# Side-chain choices in a minibinder for the Lon N-terminal domain

The target was the N-terminal domain of Lon, an ATP-dependent protease from Escherichia coli. The binding site spanned a largely hydrophobic set of strands and the neighbouring helices and loops. All structures and binding effects described here were predicted by computation, not measured.

Target sequence: IPVLPLRDVVVYPHMVIPLFVGREKSIRCLEAAMDHDKKIMLVAQKEASTDEPGVNDLFTVGTVASILQMLKLPDGTVKVLVEGLQRARISALSDNGEHFSAKAEYLESPTIDEREQEVLVRTAISQFEGYIKLNKKIPPEVLTSLNSIDDPARLADTIAAHMPLKLADKQSVLEMSDVNERLEYLMAMMESEI

Starting 94-residue minibinder: MSSRERVKRAMKDLIRGVAEHERAGGELTPEANHRIEEEVLRENGDLSPREKKTVVTFAALMYDLLAKYAEVYLEAFDDTLFDAFMRRLREYLR

Here is the predicted structure of the unmutated complex.
Amino acid sequence: IPVLPLRDVVVYPHMVIPLFVGREKSIRCLEAAMDHDKKIMLVAQKEASTDEPGVNDLFTVGTVASILQMLKLPDGTVKVLVEGLQRARISALSDNGEHFSAKAEYLESPTIDEREQEVLVRTAISQFEGYIKLNKKIPPEVLTSLNSIDDPARLADTIAAHMPLKLADKQSVLEMSDVNERLEYLMAMMESEI
Amino acid sequence: MSSRERVKRAMKDLIRGVAEHERAGGELTPEANHRIEEEVLRENGDLSPREKKTVVTFAALMYDLLAKYAEVYLEAFDDTLFDAFMRRLREYLR
Repeated sequence: IPVLPLRDVVVYPHMVIPLFVGREKSIRCLEAAMDHDKKIMLVAQKEASTDEPGVNDLFTVGTVASILQMLKLPDGTVKVLVEGLQRARISALSDNGEHFSAKAEYLESPTIDEREQEVLVRTAISQFEGYIKLNKKIPPEVLTSLNSIDDPARLADTIAAHMPLKLADKQSVLEMSDVNERLEYLMAMMESEI
Repeated sequence: MSSRERVKRAMKDLIRGVAEHERAGGELTPEANHRIEEEVLRENGDLSPREKKTVVTFAALMYDLLAKYAEVYLEAFDDTLFDAFMRRLREYLR
């Protein structure tokens, strides 16, 4: 699967987000994906300022995404709209000079303790409600939507997307394939922001 | 007009409302987002209650991304992007 390094964004599953790509190697990555199955591996760089990242300059957990649209702009920049699909670990990253490629090992949450998870979900929603009341930059209607969701993984990622997390913290959330650990991490972050 | 077409029209109107707000120099705040949502619902008076819930849910959950990318989403809006948004909303509309 072609690998697209990202300077300053972490993409979660189910995010629908535009990316603006100017580096030639990254444009070749997108072209290779469009010629095949429109799938790419999105991986953040350890340092946003790295202009030509090597294999050691990338995190090892990212998101497999689907390319929805790709448009070459007049200045040579490519606008690409992607939909995040699933967390994955890079298991064999290679660089052939044209673009990065990798094997993606998909990450899934263990579903061992449903009762503990149900408690964590209810606690996280309650804590997020308190967070929203203290942070007026979040529409309160988000809480209503969270109460109807049955998928704890989507709930956790939705909470994370509405928090002003630093890039490193967003990457940490992505790396937590265990949904209960992810929920606990987010609850700790919300508590520190209150 | 089908339910799909009504929701798609309203969703595009919402994206356009945010883009126009920001072109006018406004910052997207929760209050501005709510006002834009109310105007969209008024202009799309033929929405069923379930269709309205879809539009309201979209406005709330996409708030942060709309604040950054409304113009991009508006320019790119087609059936493919609409379907991607609906997939994101699926779990919240049960």

Each candidate was built from, and compared with, the best design so far, called the baseline. Substitutions always refer to the binder.

## 1. A76G

A76, in helix 3, hydrogen-bonded through its backbone to target Q69. The glycine candidate scored below the baseline and was dropped. The bond survived, so the cost probably came from glycine's flexibility, which disfavors a helix.

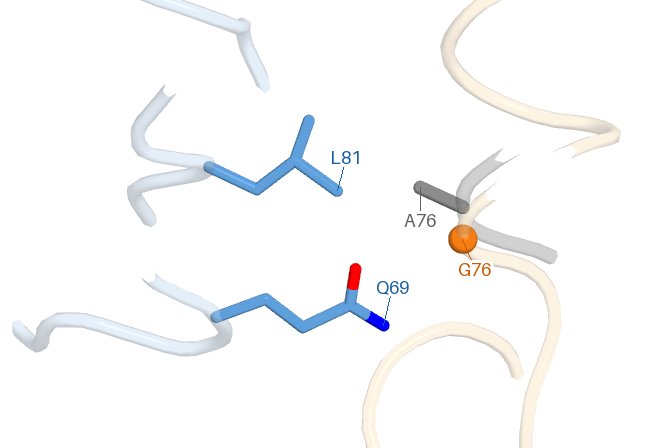
A76G near target Q69 and L81, with the old side chain gray, the new residue orange and target residues blue. These views use one predicted model apiece and draw its polar contacts as dashes; only those that persist from model to model count as bonds in the text.

## 2. Y92F

Y92, in helix 4, lay against target S145, I149 and T158 and hydrogen-bonded to T158 and S148. Phenylalanine gave a slight predicted gain and entered the baseline. It kept the packing and the backbone bond to S148 but lost the bond to T158, suggesting that the ring mattered more than its hydroxyl.

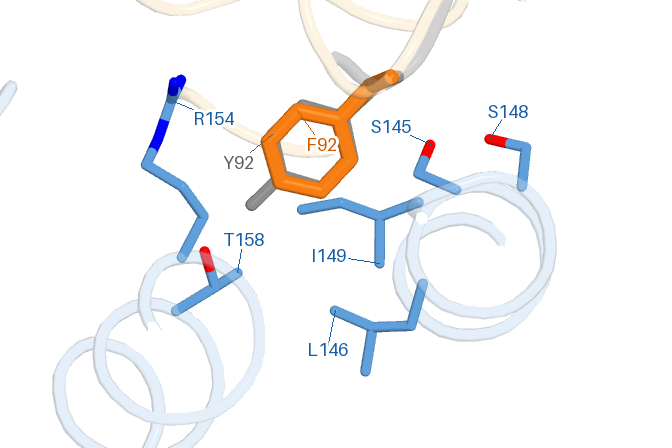
Y92F among target S145, S148, I149 and T158.

## 3. Y63R

Y63, in helix 3, rested on P139 in a target loop. Arginine was predicted to destabilize the complex, so tyrosine stayed. The new side chain still reached P139, but binder P30 lost contact with that loop. A flat ring may suit proline better than a flexible, charged chain does.

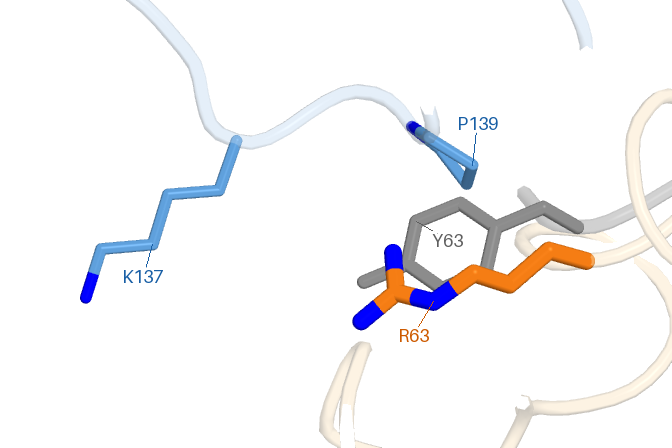
Y63R beside target K137 and P139.

## 4. F85R

F85, in helix 4, made a hydrophobic contact with target V16. Arginine produced a large predicted loss and was rejected. No reliable binding arrangement emerged, plausibly because a charge was costly to bury in this nonpolar spot.

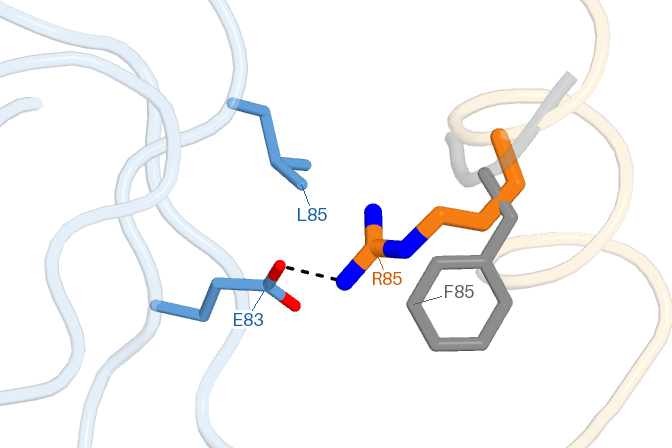
F85R near target E83 and L85, with the old binder overlaid on the new pose.

## 5. Y73W

Y73, in helix 3, hydrogen-bonded to the backbone of target V16 and touched target P18 and L81. Tryptophan scored far below the baseline and was discarded. The binder could not be placed with confidence; the larger ring probably could neither fit nor reproduce tyrosine's bond.

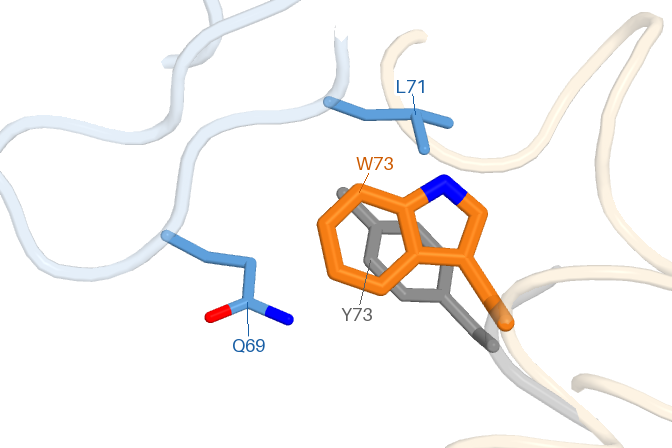
Y73W near target Q69 and L71, with the old binder overlaid on the new pose.

## 6. Y63V

This substitution shortened the side chain covering target P139. It brought a predicted loss and was not kept. Valine still touched P139 but presumably covered it less well. Together with the arginine result, this suggested a preference for an aromatic ring.

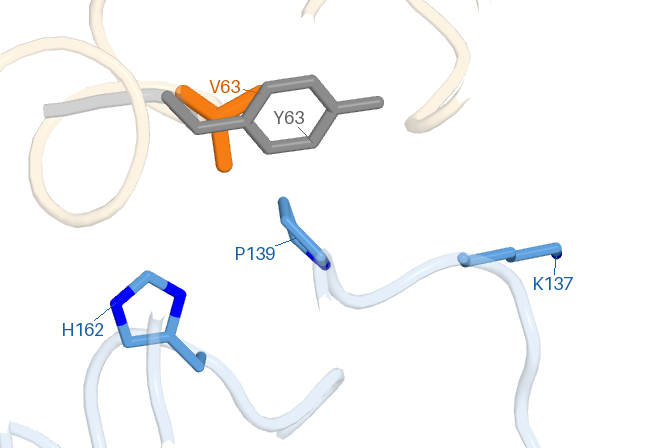
Y63V with target K137, P139 and H162.

## 7. A76Y

A76 met target Q69 only through its backbone. With tyrosine there, the candidate scored below the baseline, and alanine remained. The ring added packing against target Q69, L71, K79 and L81, so the contacts did not explain the loss. Crowding was one possibility.

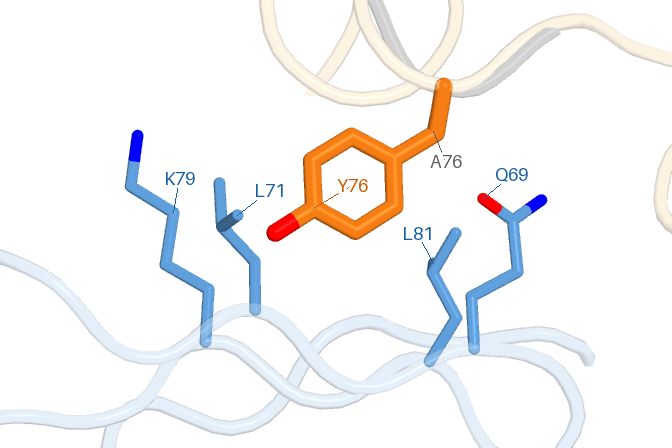
A76Y among target Q69, L71, K79 and L81.

## 8. L81V

Binder L81, in helix 4, touched the target's own L81. Valine scored about level with the baseline, which kept leucine. It preserved that contact and also reached target Q69, so either aliphatic side chain seemed adequate.

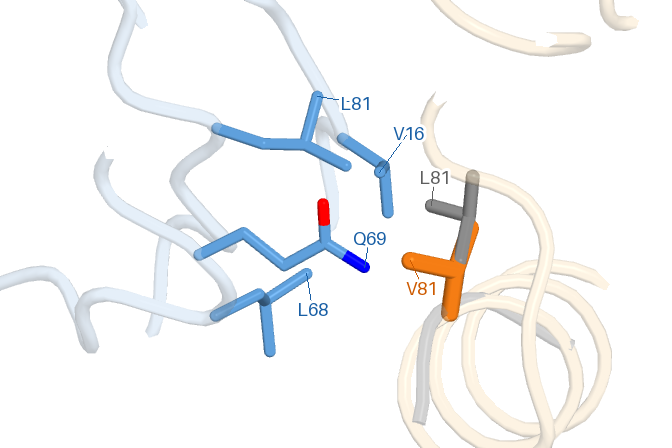
Binder L81V near target V16, L68, Q69 and L81.

## 9. E91P

E91, late in helix 4, lay against target I149, D151 and R154, with its negative charge close to those of D150 and D151. Proline was predicted to stabilize the complex and was carried forward. It retained the I149 and R154 contacts and probably helped by removing the repulsion. So near the chain's end, proline may have disturbed the helix little.

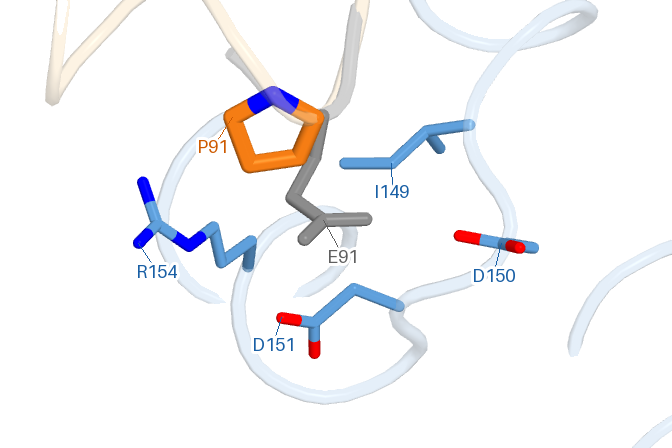
E91P beside target I149, D150, D151 and R154.

## 10. P91L

P91 sat against target I149 and R154. Exchanging it for leucine gave a predicted loss, so proline stayed. Leucine touched target H14 and R154 but left I149. Since both residues are neutral, proline's compact shape or rigidity probably made the difference.

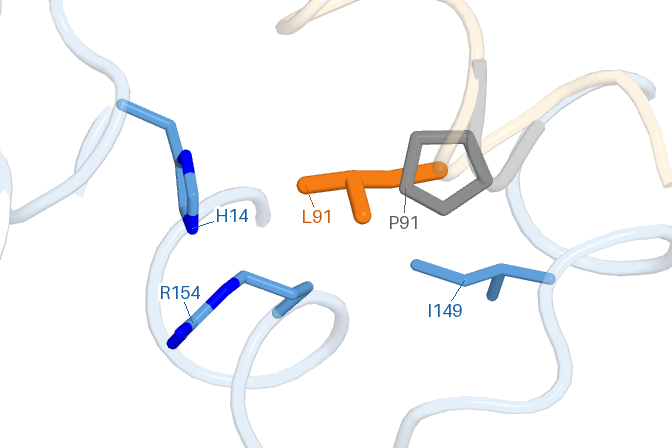
P91L with target H14, I149 and R154.

## 11. H34R+D64P+D78N

H34, in helix 2, hydrogen-bonded to target E141; D64, in helix 3, grazed target A161; and D78, in a loop, hydrogen-bonded to target Q69. The combination scored above the baseline and replaced it.

R34 formed a salt bridge with target E141, P64 settled against target H162, and N78 preserved the Q69 bond. The backbone of binder A60 also gained a bond to H162. Charge pairing and closer packing were both plausible causes, but no substitution could be credited alone.

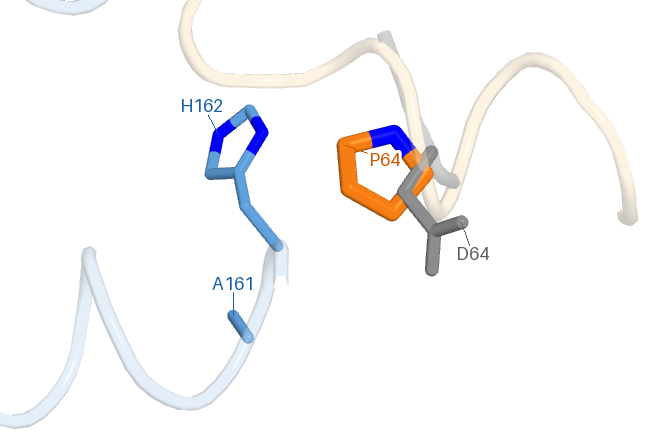
D64P beside target A161 and H162.

## 12. L61W

L61, in helix 3, contacted target S145. Tryptophan was predicted to destabilize the complex and was set aside. It reached target V142, L146, T158 and H162 and hydrogen-bonded to S145, but binder R34 lost its salt bridge and binder A60 its backbone bond. The bulky ring may have displaced more useful interactions.

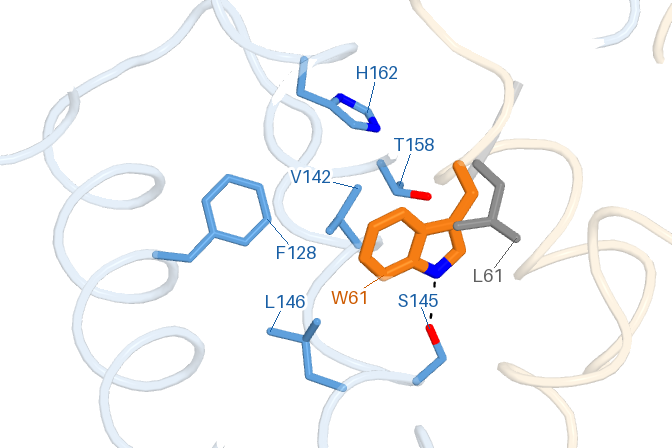
L61W among target V142, S145, L146, T158 and H162.

## 13. R88N

R88, in helix 4, leaned on target H14 and hydrogen-bonded to target T158. Asparagine made essentially no predicted difference, and arginine was retained. N88 bonded to target H14 and E83 and, through its backbone, to R154. One polar network had apparently replaced another of similar value.

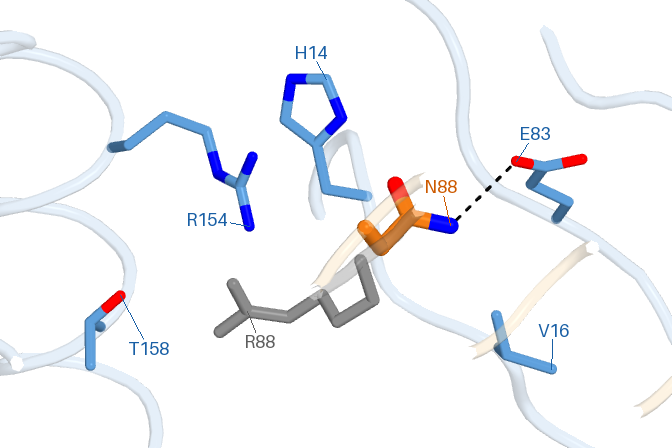
R88N near target H14, E83, R154 and T158.

## 14. T80V

T80, in helix 4, touched target L68. The valine candidate scored about the same, leaving the baseline unchanged. Valine, similar in shape, kept the contact, suggesting that the hydroxyl was dispensable. Binder R34 lost its salt bridge without an evident net cost.

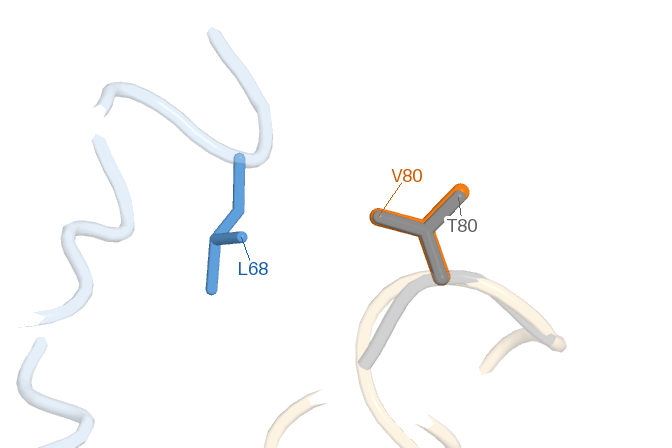
T80V beside target L68.

## 15. A60K+Y69A+F92Y

In helix 3, A60 touched target E141 and bonded to H162, while Y69 covered target I17 and P18. F92 lay against target S145 and I149. Together the substitutions caused a large predicted loss, and none was kept.

K60 still touched E141 but lacked the H162 bond, A69 only brushed P18, and Y92 bonded to target S148 and T158. Removing the ring at 69 or crowding position 60 could have been responsible, but their effects were not separated. Tyrosine at 92 had earlier been only slightly less favorable.

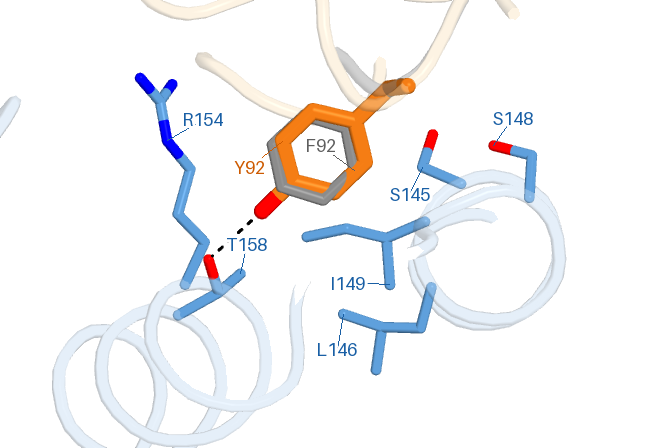
F92Y among target S145, S148, I149 and T158.

## 16. Y69H

Y69 spanned I17 and P18 on a target strand. Histidine scored on a par with the baseline, so tyrosine stayed. It kept the P18 contact but not I17, suggesting that a smaller ring could suffice.

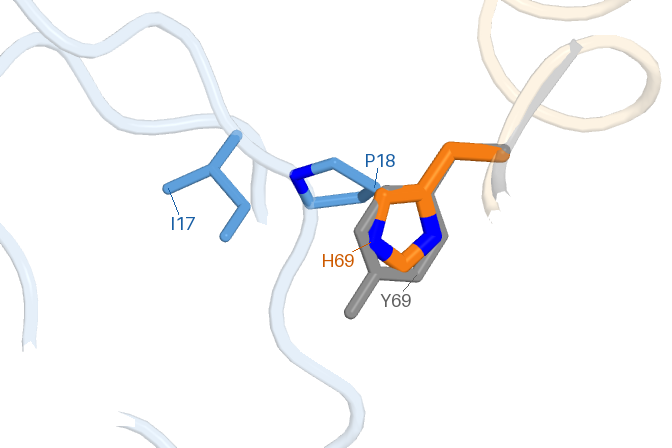
Y69H beside target I17 and P18.

## The final design and the target's preferences

The best design carried H34R+D64P+D78N+E91P+F92, the last from Y92F. It scored far above the start and had a confidently predicted interface.

Final sequence: MSSRERVKRAMKDLIRGVAEHERAGGELTPEANRRIEEEVLRENGDLSPREKKTVVTFAALMYPLLAKYAEVYLEAFNDTLFDAFMRRLRPFLR

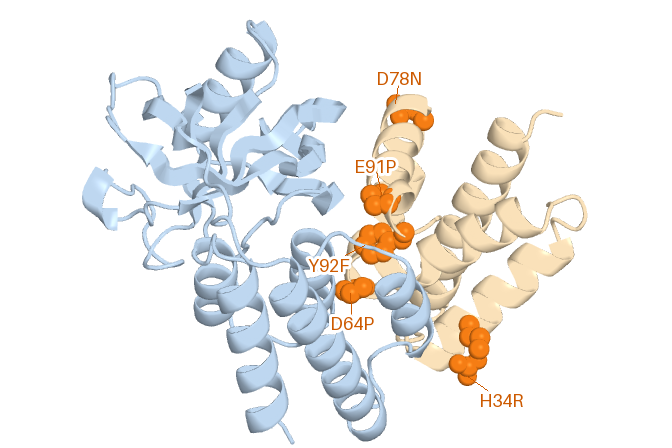
The final complex, with the target pale blue, the binder pale orange and side chains that differ from the start as orange spheres.

The predictions favored an interface carried by binder helices 3 and 4. Against the target's strands, they favored tyrosine at binder position 73, phenylalanine at 85, alanine at 76 and probably a ring at 69. Against its helices and loops, they favored leucine at 61, aromatic rings at 63 and 92, and a compact, neutral proline at 91. Binder R34, P64 and N78 were favored as a group, while positions 80, 81 and 88 tolerated the alternatives tried.

The predictions argued against arginine at 63 or 85, glycine at 76, and an acidic side chain near target D150 and D151. They also disfavored extra bulk at binder positions 61, 73 and 76, even where it added contacts.